# Designing a minibinder for a Hyphomicrobiales response regulator receiver domain-containing protein

Target sequence: MACKILIVEDEFIVATEIEYLVAESGNEPVGIAADMPAARRLADKADVAFVDLNLRDGPTGHEIGRMLAQEHNVTVIYITANPSQLGRGVPGTLGVIPKPVTEHEMTEAINFAIAVRTVMDSPIRVPAPSRLRLFSFNDGEGAVA

Starting binder: SVENYIALFKAFAIRMRYYAEDDEEYDDMLRELARRILAQLDDPEEREAFKRFYRRFMRRRRA

This is the structural model for those sequences.
């Protein structure tokens, strides 16, 4: 059940730490994109993406996440120090986890994103990260635990 | 717990709302997922909690 995972992050040490966790979870890190042009080049290679908002080319992460989800059917979770900047969310993307993210939280995020993509084959009981805020039309029903 | 399945259902619905071709396909996908989740739930209280969530979600999904 290996997934191809794109990391959109301009801080190299953070990006390589996430890349390591992706590989350790048995999945394939397809690359690290620090800006929109790099993300666009890698978009067709990804099943899942973790996207920061503030990148080398400015605050382009919001648009990168939208492009990946809407144009390339990529399952997107944002990871950012500024989660409130996403408001009610970005159509097509799943949600946001605030930085800093622990290794455990990152592993849960990876497994949850995979479970979402494979759910019609087998609904796997997988915990969502407690700090993941799903962008939902039903936000009043409570956040994912 | 049933909250894990509820989160999974919500995330699937978020993703498929944009991907599904029309409202009928979207509803069919959600109904099929609900059937599969209910097949995994043995506890009557969990089954009823999921059904309550599902009925509420389906009423609100386009309102």
């Amino acid at each position: 059940m290996a997934c191809k995972i794109l990391i959109v992050e301009d801080e190299f040490i953070v990006a390589t730490e996430i890349e390591y966790l992706v590989a350790e979870s048995g999945n394939e890190p397809v690359g690290i994109a620090a800006d929109m042009p790099a993300a666009r080049r890698l978009a067709d290679k990804a099943d899942v993406a973790f996207v920061d908002l503030n990148l080398r080319d400015g605050p382009t992460g919001h648009e990168i996440g939208r492009m990946l989800a809407q144009e390339h059917n990529v399952t997107v979770i944002y990871i950012t120090a500024n989660p409130s900047q996403l408001g009610r969310g970005v159509p097509g993307t799943l949600g946001v986890i605030p930085k800093p993210v622990t290794e455990h939280e990152m592993t849960e995020a990876i497994n949850f994103a995979i479970a979402v993509r494979t759910v019609m084959d087998s609904p796997i009981r997988v915990p969502a990260p407690s700090r993941l805020r799903l962008f939902s039309f039903n936000d009043g029903e409570g956040a994912v635990a | 717990s049933v909250e894990n399945y509820i989160a999974l259902f919500k995330a699937f619905a978020i993703r498929m709302r944009y991907y599904a071709e029309d409202d009928e396909e979207y509803d069919d996908m959600l109904r099929e997922l609900a059937r599969r989740i209910l097949a995994q739930l043995d506890d009557p209280e969990e089954r009823e909690a999921f059904k309550r969530f599902y009925r509420r979600f389906m009423r609100r999904r386009r309102a």

Every structure and outcome here is a model's prediction, and none comes from an experiment.

## Ile14→Asn

Problem: Binder Ile14, on helix 1, rests against target Leu94. Does Ile14→Asn favour predicted binding or disfavour it?

Solution: Disfavours it, so the starting design remains the running best. Asn14 hydrogen-bonds to the target's Phe135 backbone and meets Phe137. In this setting, that apparently fails to repay the lost hydrophobic contact.

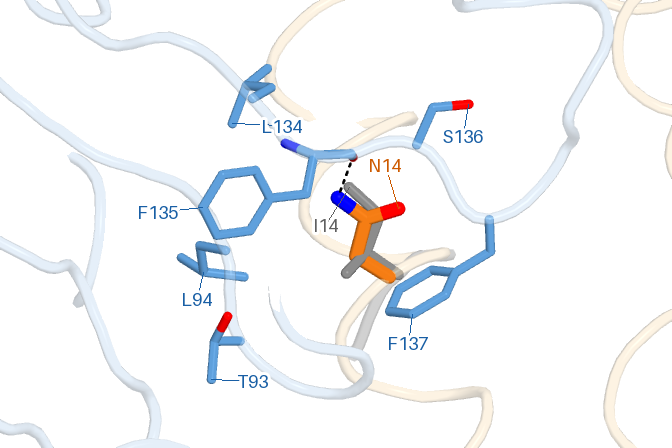
Ile14→Asn near Leu94 and Phe135, with the old side chain gray, the new one orange and target residues blue. Here and below, any dashes link polar atoms that lie close in one sampled model; the text goes by what most predictions agree on, which may be fewer bonds.

## Asn4→Thr, Ile14→Gln, Ala39→Lys

Problem: Binder Asn4 touches target Arg125 and Val126, Ile14 touches target Leu94, and Ala39 has no lasting contact. Should these changes be avoided?

Solution: Yes, predicted binding drops sharply. The variant cannot be placed reliably on the target, so contacts offer no explanation.

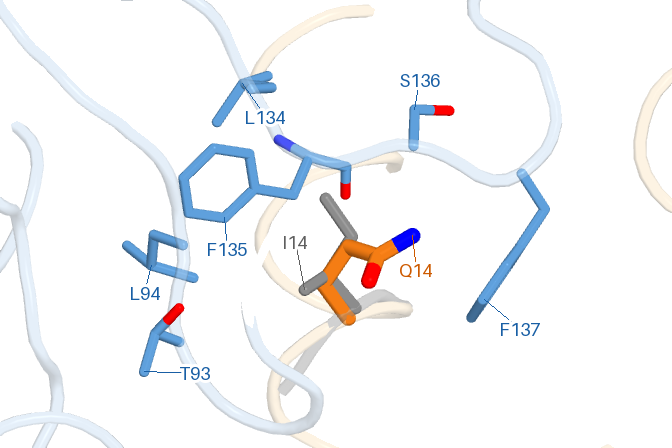
Ile14→Gln, overlaid on the earlier pose, near target Leu94 and Phe135.

## Ile14→Ala

Problem: Binder Ile14 reaches target Leu94. Is predicted binding better after Ile14→Ala, or not?

Solution: Not. It's worse. Ala14 only grazes target Gly92 and Phe135; its methyl group is probably too short to replace isoleucine's packing.

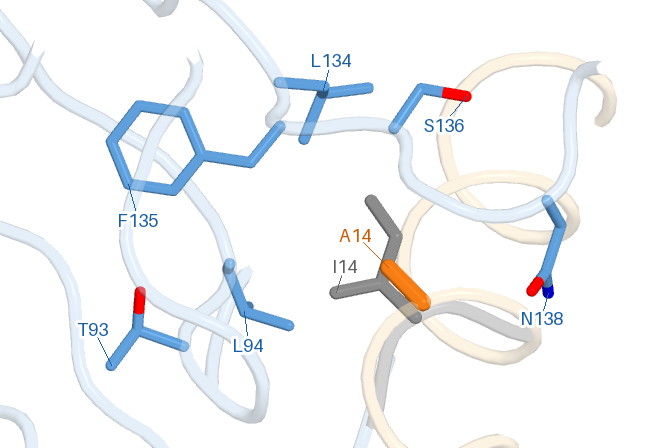
Ile14→Ala near target Leu94 and Phe135.

## Asn4→Glu, Ala7→Trp, Arg17→Leu

Problem: Binder Asn4 meets target Arg125 and Val126, Ala7 meets target Phe112, and Arg17 lacks a regular partner. Rate these changes: help, hurt, or neutral?

Solution: They hurt predicted binding. Glu4 keeps only target Val126, Trp7 trades target Phe112 for Ala128 and Leu134, and Leu17 stays unengaged. The lost packing may matter, but no change is isolated.

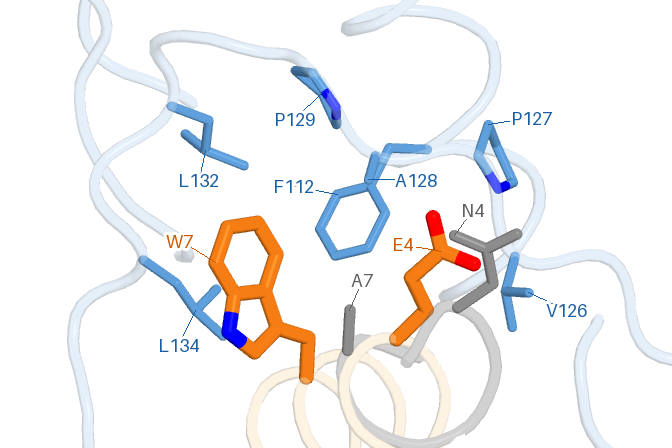
Ala7→Trp and Asn4→Glu near target Phe112, Val126 and Leu134.

## Ala11→Asp, Ile14→Met, Tyr18→Asn

Problem: Binder Ala11 nestles against target Leu94, Phe112 and Val116; Ile14 shares Leu94, and Tyr18 meets target Gln70 and Gly92. Please excuse the basic question, but what do these changes do to affinity?

Solution: They greatly reduce predicted affinity, leaving no dependable binding arrangement. Burying aspartate's charge among hydrophobic residues is one plausible cause.

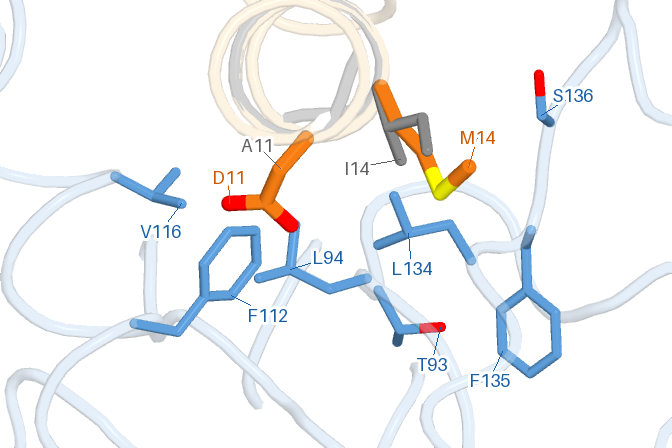
Ala11→Asp and Ile14→Met, overlaid on the earlier pose, near target Leu94, Phe112 and Val116.

## Val2→Thr, Ala7→Leu, Glu48→Arg

Problem: Binder Ala7 touches target Phe112, while Val2 and Glu48 make no lasting contact. Do these changes favour predicted binding or disfavour it?

Solution: Neither, it seems, and they are not kept. Leu7 adds target Leu134, but binder Asn4 loses target Arg125, perhaps cancelling the gain.

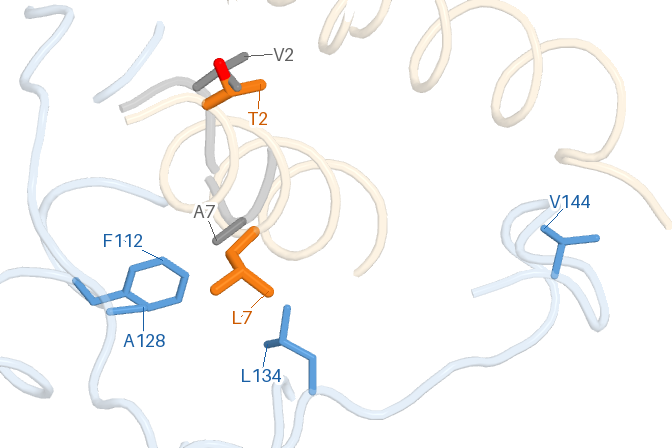
Ala7→Leu and Val2→Thr, with target Phe112 and Leu134.

## Lys10→Glu, Glu32→Asn, Arg56→Asp

Problem: Binder Lys10 lies against target Leu134 and Glu32 against target Met120; Arg56 is unengaged. Should these changes be avoided?

Solution: Yes, modelled binding drops. Glu10 and Asn32 merely brush those partners, suggesting that the shorter side chains give up useful packing.

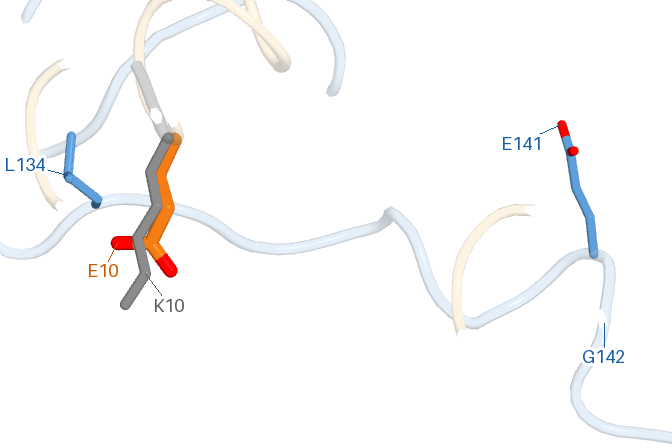
Lys10→Glu near target Leu134 and Glu141.

## Arg15→Lys, Tyr18→Pro, Arg56→Glu

Problem: Binder Arg15 hydrogen-bonds to target Asn73 and Thr75, Tyr18 touches target Gln70 and Gly92, and Arg56 has no regular partner. Is predicted binding better after these changes, or not?

Solution: Not. It's far worse, and no trustworthy complex emerges. Proline, which lacks a backbone hydrogen-bond donor, may disturb helix 1, though it is not tested alone.

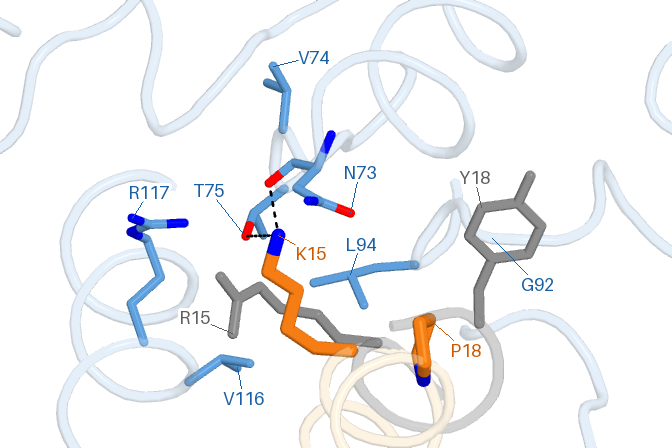
Arg15→Lys and Tyr18→Pro near target Asn73, Thr75 and Gly92.

## Asn4→Asp, Ala7→Asn, Arg15→Lys

Problem: Binder Asn4 touches target Arg125 and Val126, and Ala7 target Phe112. Binder Arg15 bonds to target Asn73 and Thr75 but presses against the like-charged Arg117. Rate these changes: help, hurt, or neutral?

Solution: They help predicted binding, and all three enter the running best. Asp4 adds target Pro127, and Asn7 adds target Ala128 and Leu134. Lys15 keeps the Thr75 bond and stays near Arg117 without pressing on it. Eased repulsion and a negative charge near target Arg125 may both contribute.

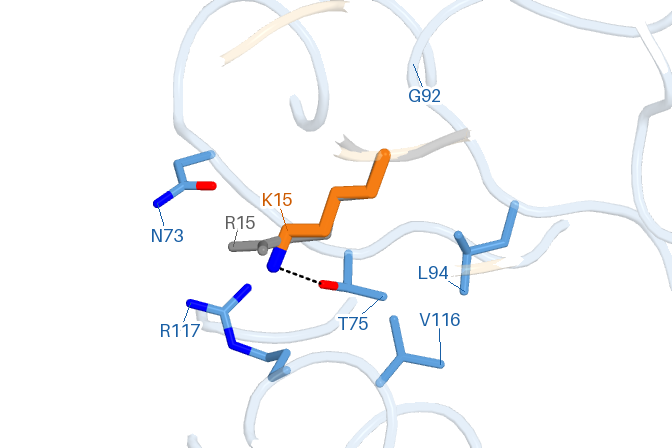
Arg15→Lys near target Thr75 and Arg117.

## Tyr5→Trp, Ile14→Asn, Gln40→Glu

Problem: Binder Tyr5 lines target Pro123 to Arg125, bonding to Pro123's backbone. Ile14 now touches target Leu94, Leu134 and Phe135, and Gln40 grazes target Pro123. What do these changes do to affinity?

Solution: They raise predicted affinity, and all are carried forward. Trp5 keeps the packing without the bond, Glu40 still grazes Pro123, and Asn14 bonds to the target's Phe135 backbone and meets Ser136. Since Ile14→Asn alone hurt earlier, either its new context suits it or its companions outweigh it.

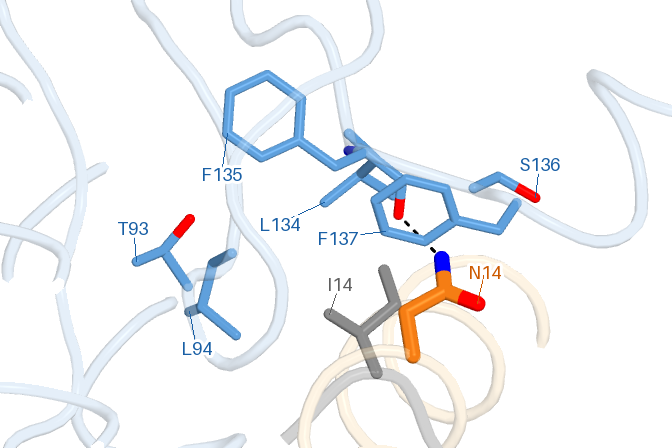
Ile14→Asn near target Phe135 and Ser136.

## Ala11→Leu, Tyr18→Arg, Glu32→Arg

Problem: Binder Ala11 faces target Phe112 and Val116, Tyr18 covers target Gln70, Pro91 and Gly92, and Glu32 meets target Met120. Do these changes favour predicted binding or disfavour it?

Solution: They strongly disfavour it, and the binder's placement becomes uncertain. Both leucine and aspartate may be too large for position 11, although neither is tested alone.

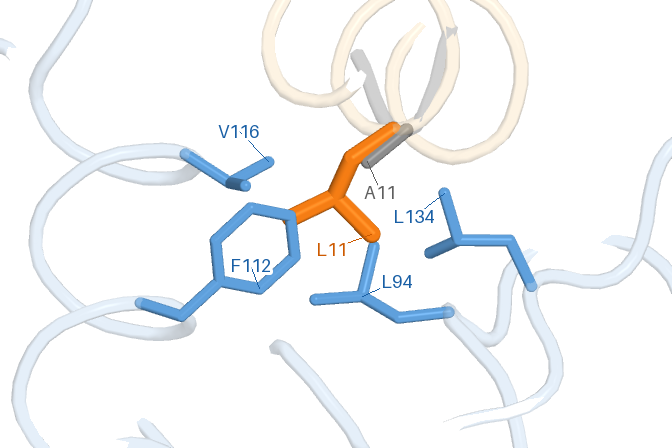
Ala11→Leu, overlaid on the earlier pose, near target Phe112 and Val116.

## Arg61→Leu

Problem: Binder Arg61, on helix 3, has no lasting target contact. Should Arg61→Leu be avoided?

Solution: No, it boosts predicted binding and joins the running best. Leu61 settles against target Asn138, probably helping helix 3 hold the target's C-terminal stretch.

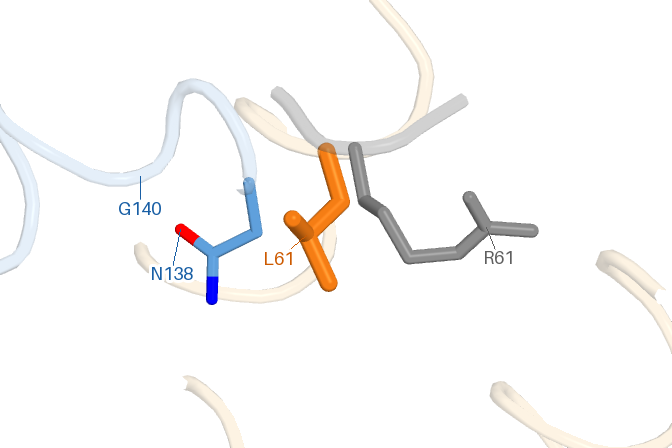
Arg61→Leu near target Asn138.

## Arg17→Gly, Glu40→Ala, Arg60→Lys

Problem: Binder Arg17 now touches target Asn138, Glu40 grazes target Pro123, and Arg60 bonds to the target's Gly142 backbone. Is predicted binding better after these changes, or not?

Solution: Not. It's much worse. Lys60 forms a salt bridge with target Glu141, but Gly17 hardly reaches Asn138, and binder Asn14 loses its bond to that residue. Flexible glycine may also loosen helix 1.

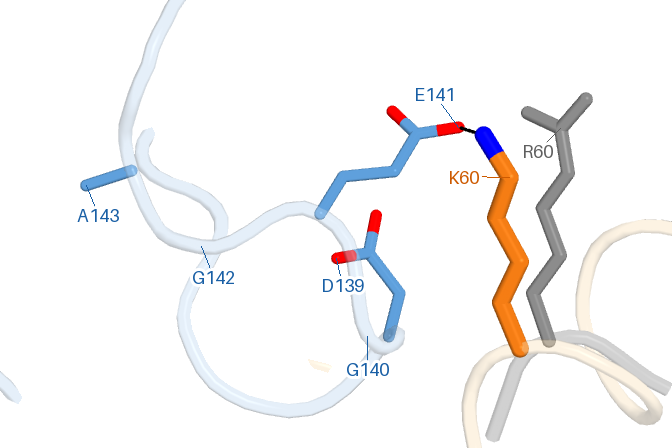
Arg60→Lys near target Glu141 and Gly142.

## Arg17→Gly, Tyr18→Pro, Asp23→Met

Problem: Binder Arg17 meets target Asn138, Tyr18 covers target Gln70, Pro91 and Gly92, and Asp23 is unengaged. Rate these changes: help, hurt, or neutral?

Solution: They hurt modelled binding. Pro18 keeps only target Pro91, and Gly17 just brushes target Phe137. Adjacent poor helix formers probably cost both stability and packing.

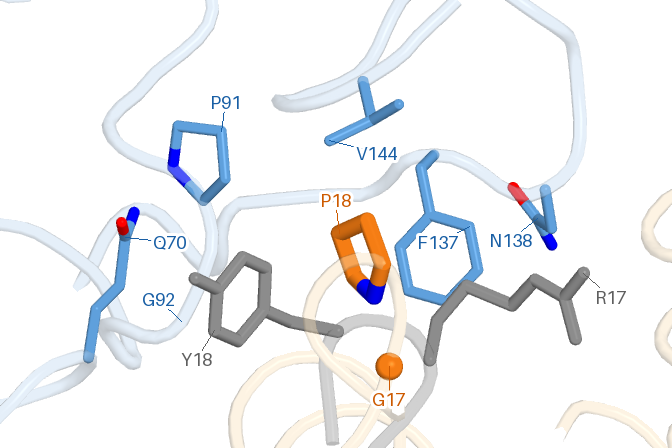
Tyr18→Pro and Arg17→Gly near target Pro91 and Asn138.

## Phe12→Tyr, Leu33→Met, Arg60→Thr

Problem: Binder Phe12 and Leu33 cover target Val119 and Met120, while Arg60 bonds to target Gly142. What do these changes do to affinity?

Solution: They reduce predicted affinity steeply. Tyr12 and Met33 keep their partners, but Thr60 loses the bond, and binder Asn14 and Leu61 release target Asn138. A looser hold on the target's tail may be responsible.

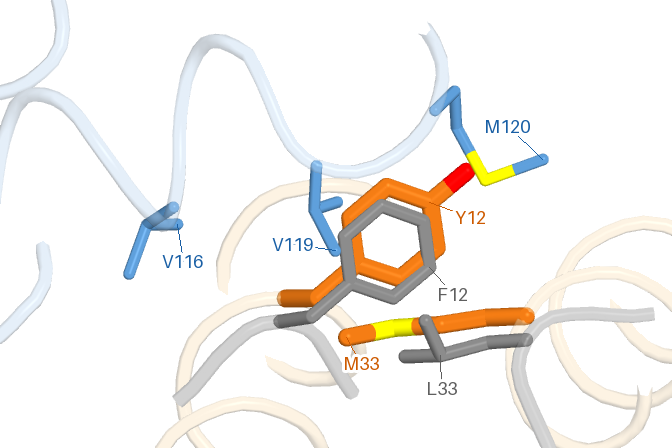
Phe12→Tyr and Leu33→Met near target Val119 and Met120.

## Asn7→Ala, Asn14→Leu, Leu33→Pro

Problem: Binder Asn7 touches target Ala128, Asn14 bonds to target Phe135 and Asn138, and Leu33 meets target Val119 and Met120. Do these changes favour predicted binding or disfavour it?

Solution: They disfavour it heavily. Ala7 makes only glancing contacts, and Leu14 meets target Phe135 and Phe137 with a side chain that cannot hydrogen-bond. Pro33 keeps its partners but may distort helix 2.

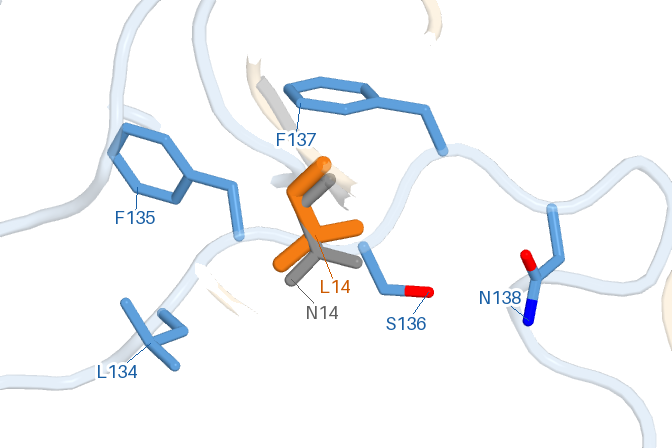
Asn14→Leu near target Phe135, Phe137 and Asn138.

## Arg60→Lys

Problem: Binder Arg60 hydrogen-bonds to the target's Gly142 backbone. Should Arg60→Lys be avoided?

Solution: Not necessarily; it's predicted to be neutral, and the running best keeps arginine. Lys60 rests against target Asp139, apparently a fair exchange. The earlier drop with Lys60 therefore probably involves Arg17→Gly or Glu40→Ala.

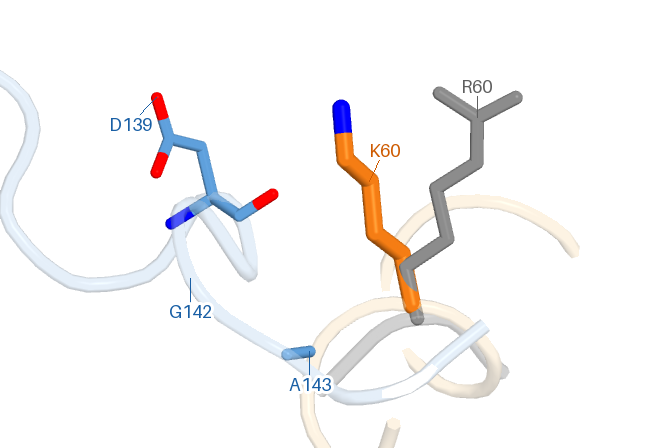
Arg60→Lys near target Asp139 and Gly142.

## Asp4→Gln, Lys10→Val, Tyr18→Gln

Problem: Binder Asp4 lines target Arg125 to Pro127, Lys10 meets target Val144, and Tyr18 covers target Gln70, Pro91 and Gly92. Is predicted binding better after these changes, or not?

Solution: Not. It's far worse. Gln4 keeps its partners, Val10 only skims the target, and Gln18 bonds to the target's Ala69 backbone but leaves Pro91 and Gly92. Losing the aromatic ring, or the negative charge near Arg125, could contribute.

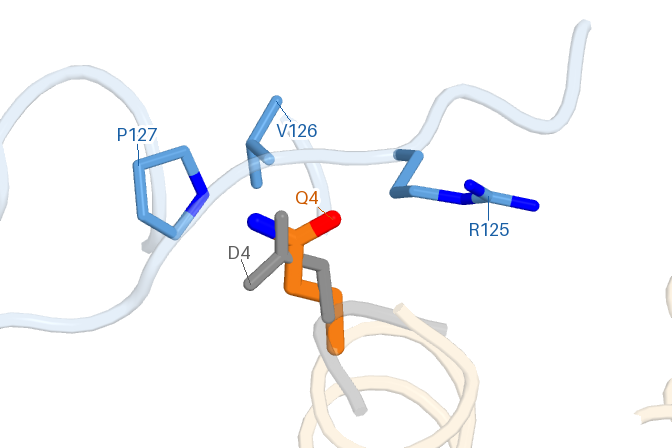
Asp4→Gln near target Arg125, Val126 and Pro127.

## Lys15→Tyr, Arg17→Gln, Leu33→Tyr

Problem: Binder Lys15 now touches target Gly92 and Leu94, Arg17 target Asn138, and Leu33 target Val119 and Met120. Rate these changes: help, hurt, or neutral?

Solution: They hurt predicted binding badly. Tyr15 hydrogen-bonds to target Asn73 and Arg117, but Gln17 leaves Asn138 and Tyr33 leaves Met120. The lost packing seemingly outweighs the new bonds.

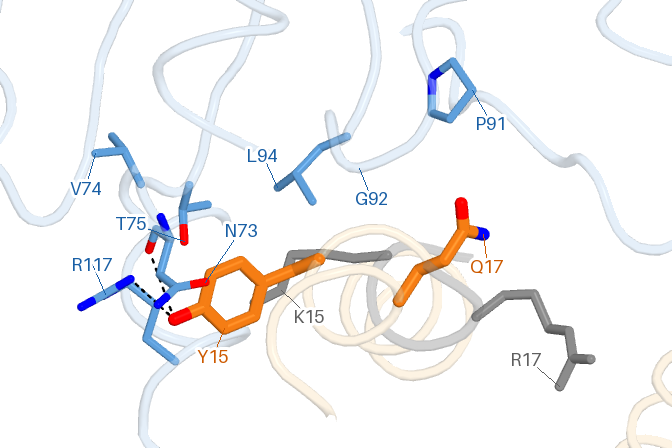
Lys15→Tyr and Arg17→Gln near target Asn73, Gly92 and Arg117.

## The final design and what the target wants

The overall best is the Arg61→Leu variant: SVEDWINLFKAFANKMRYYAEDDEEYDDMLRELARRILAELDDPEEREAFKRFYRRFMRRLRA

It also carries Asn4→Asp, Tyr5→Trp, Ala7→Asn, Ile14→Asn, Arg15→Lys and Gln40→Glu, and is predicted to bind far better than the starting design.

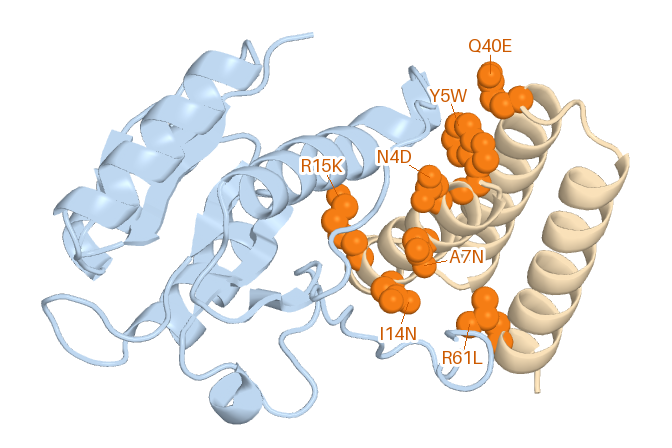
The final complex, with the target pale blue, the binder pale orange and changed side chains as orange spheres.

The predictions favour a hydrophobic centre, with binder Leu8, Phe12, Leu33 and a small Ala11 against the target helix spanning Phe112 to Met120. At one end, acidic Asp4 and aromatic Trp5 line the target loop around Arg125; at the other, Lys15 and aromatic Tyr18 flank target Gly92. Hydrogen-bonding Asn14, long Arg17 and hydrophobic Leu61 gather around target Asn138, while binder position 60 accepts arginine or lysine. Only Leu61's benefit is isolated.

The predictions argue against charge or bulk at binder position 11, glycine or proline within the contacting helices, and giving up Tyr18 or the contacts with target Asn138, though these cautions all rest on combined changes.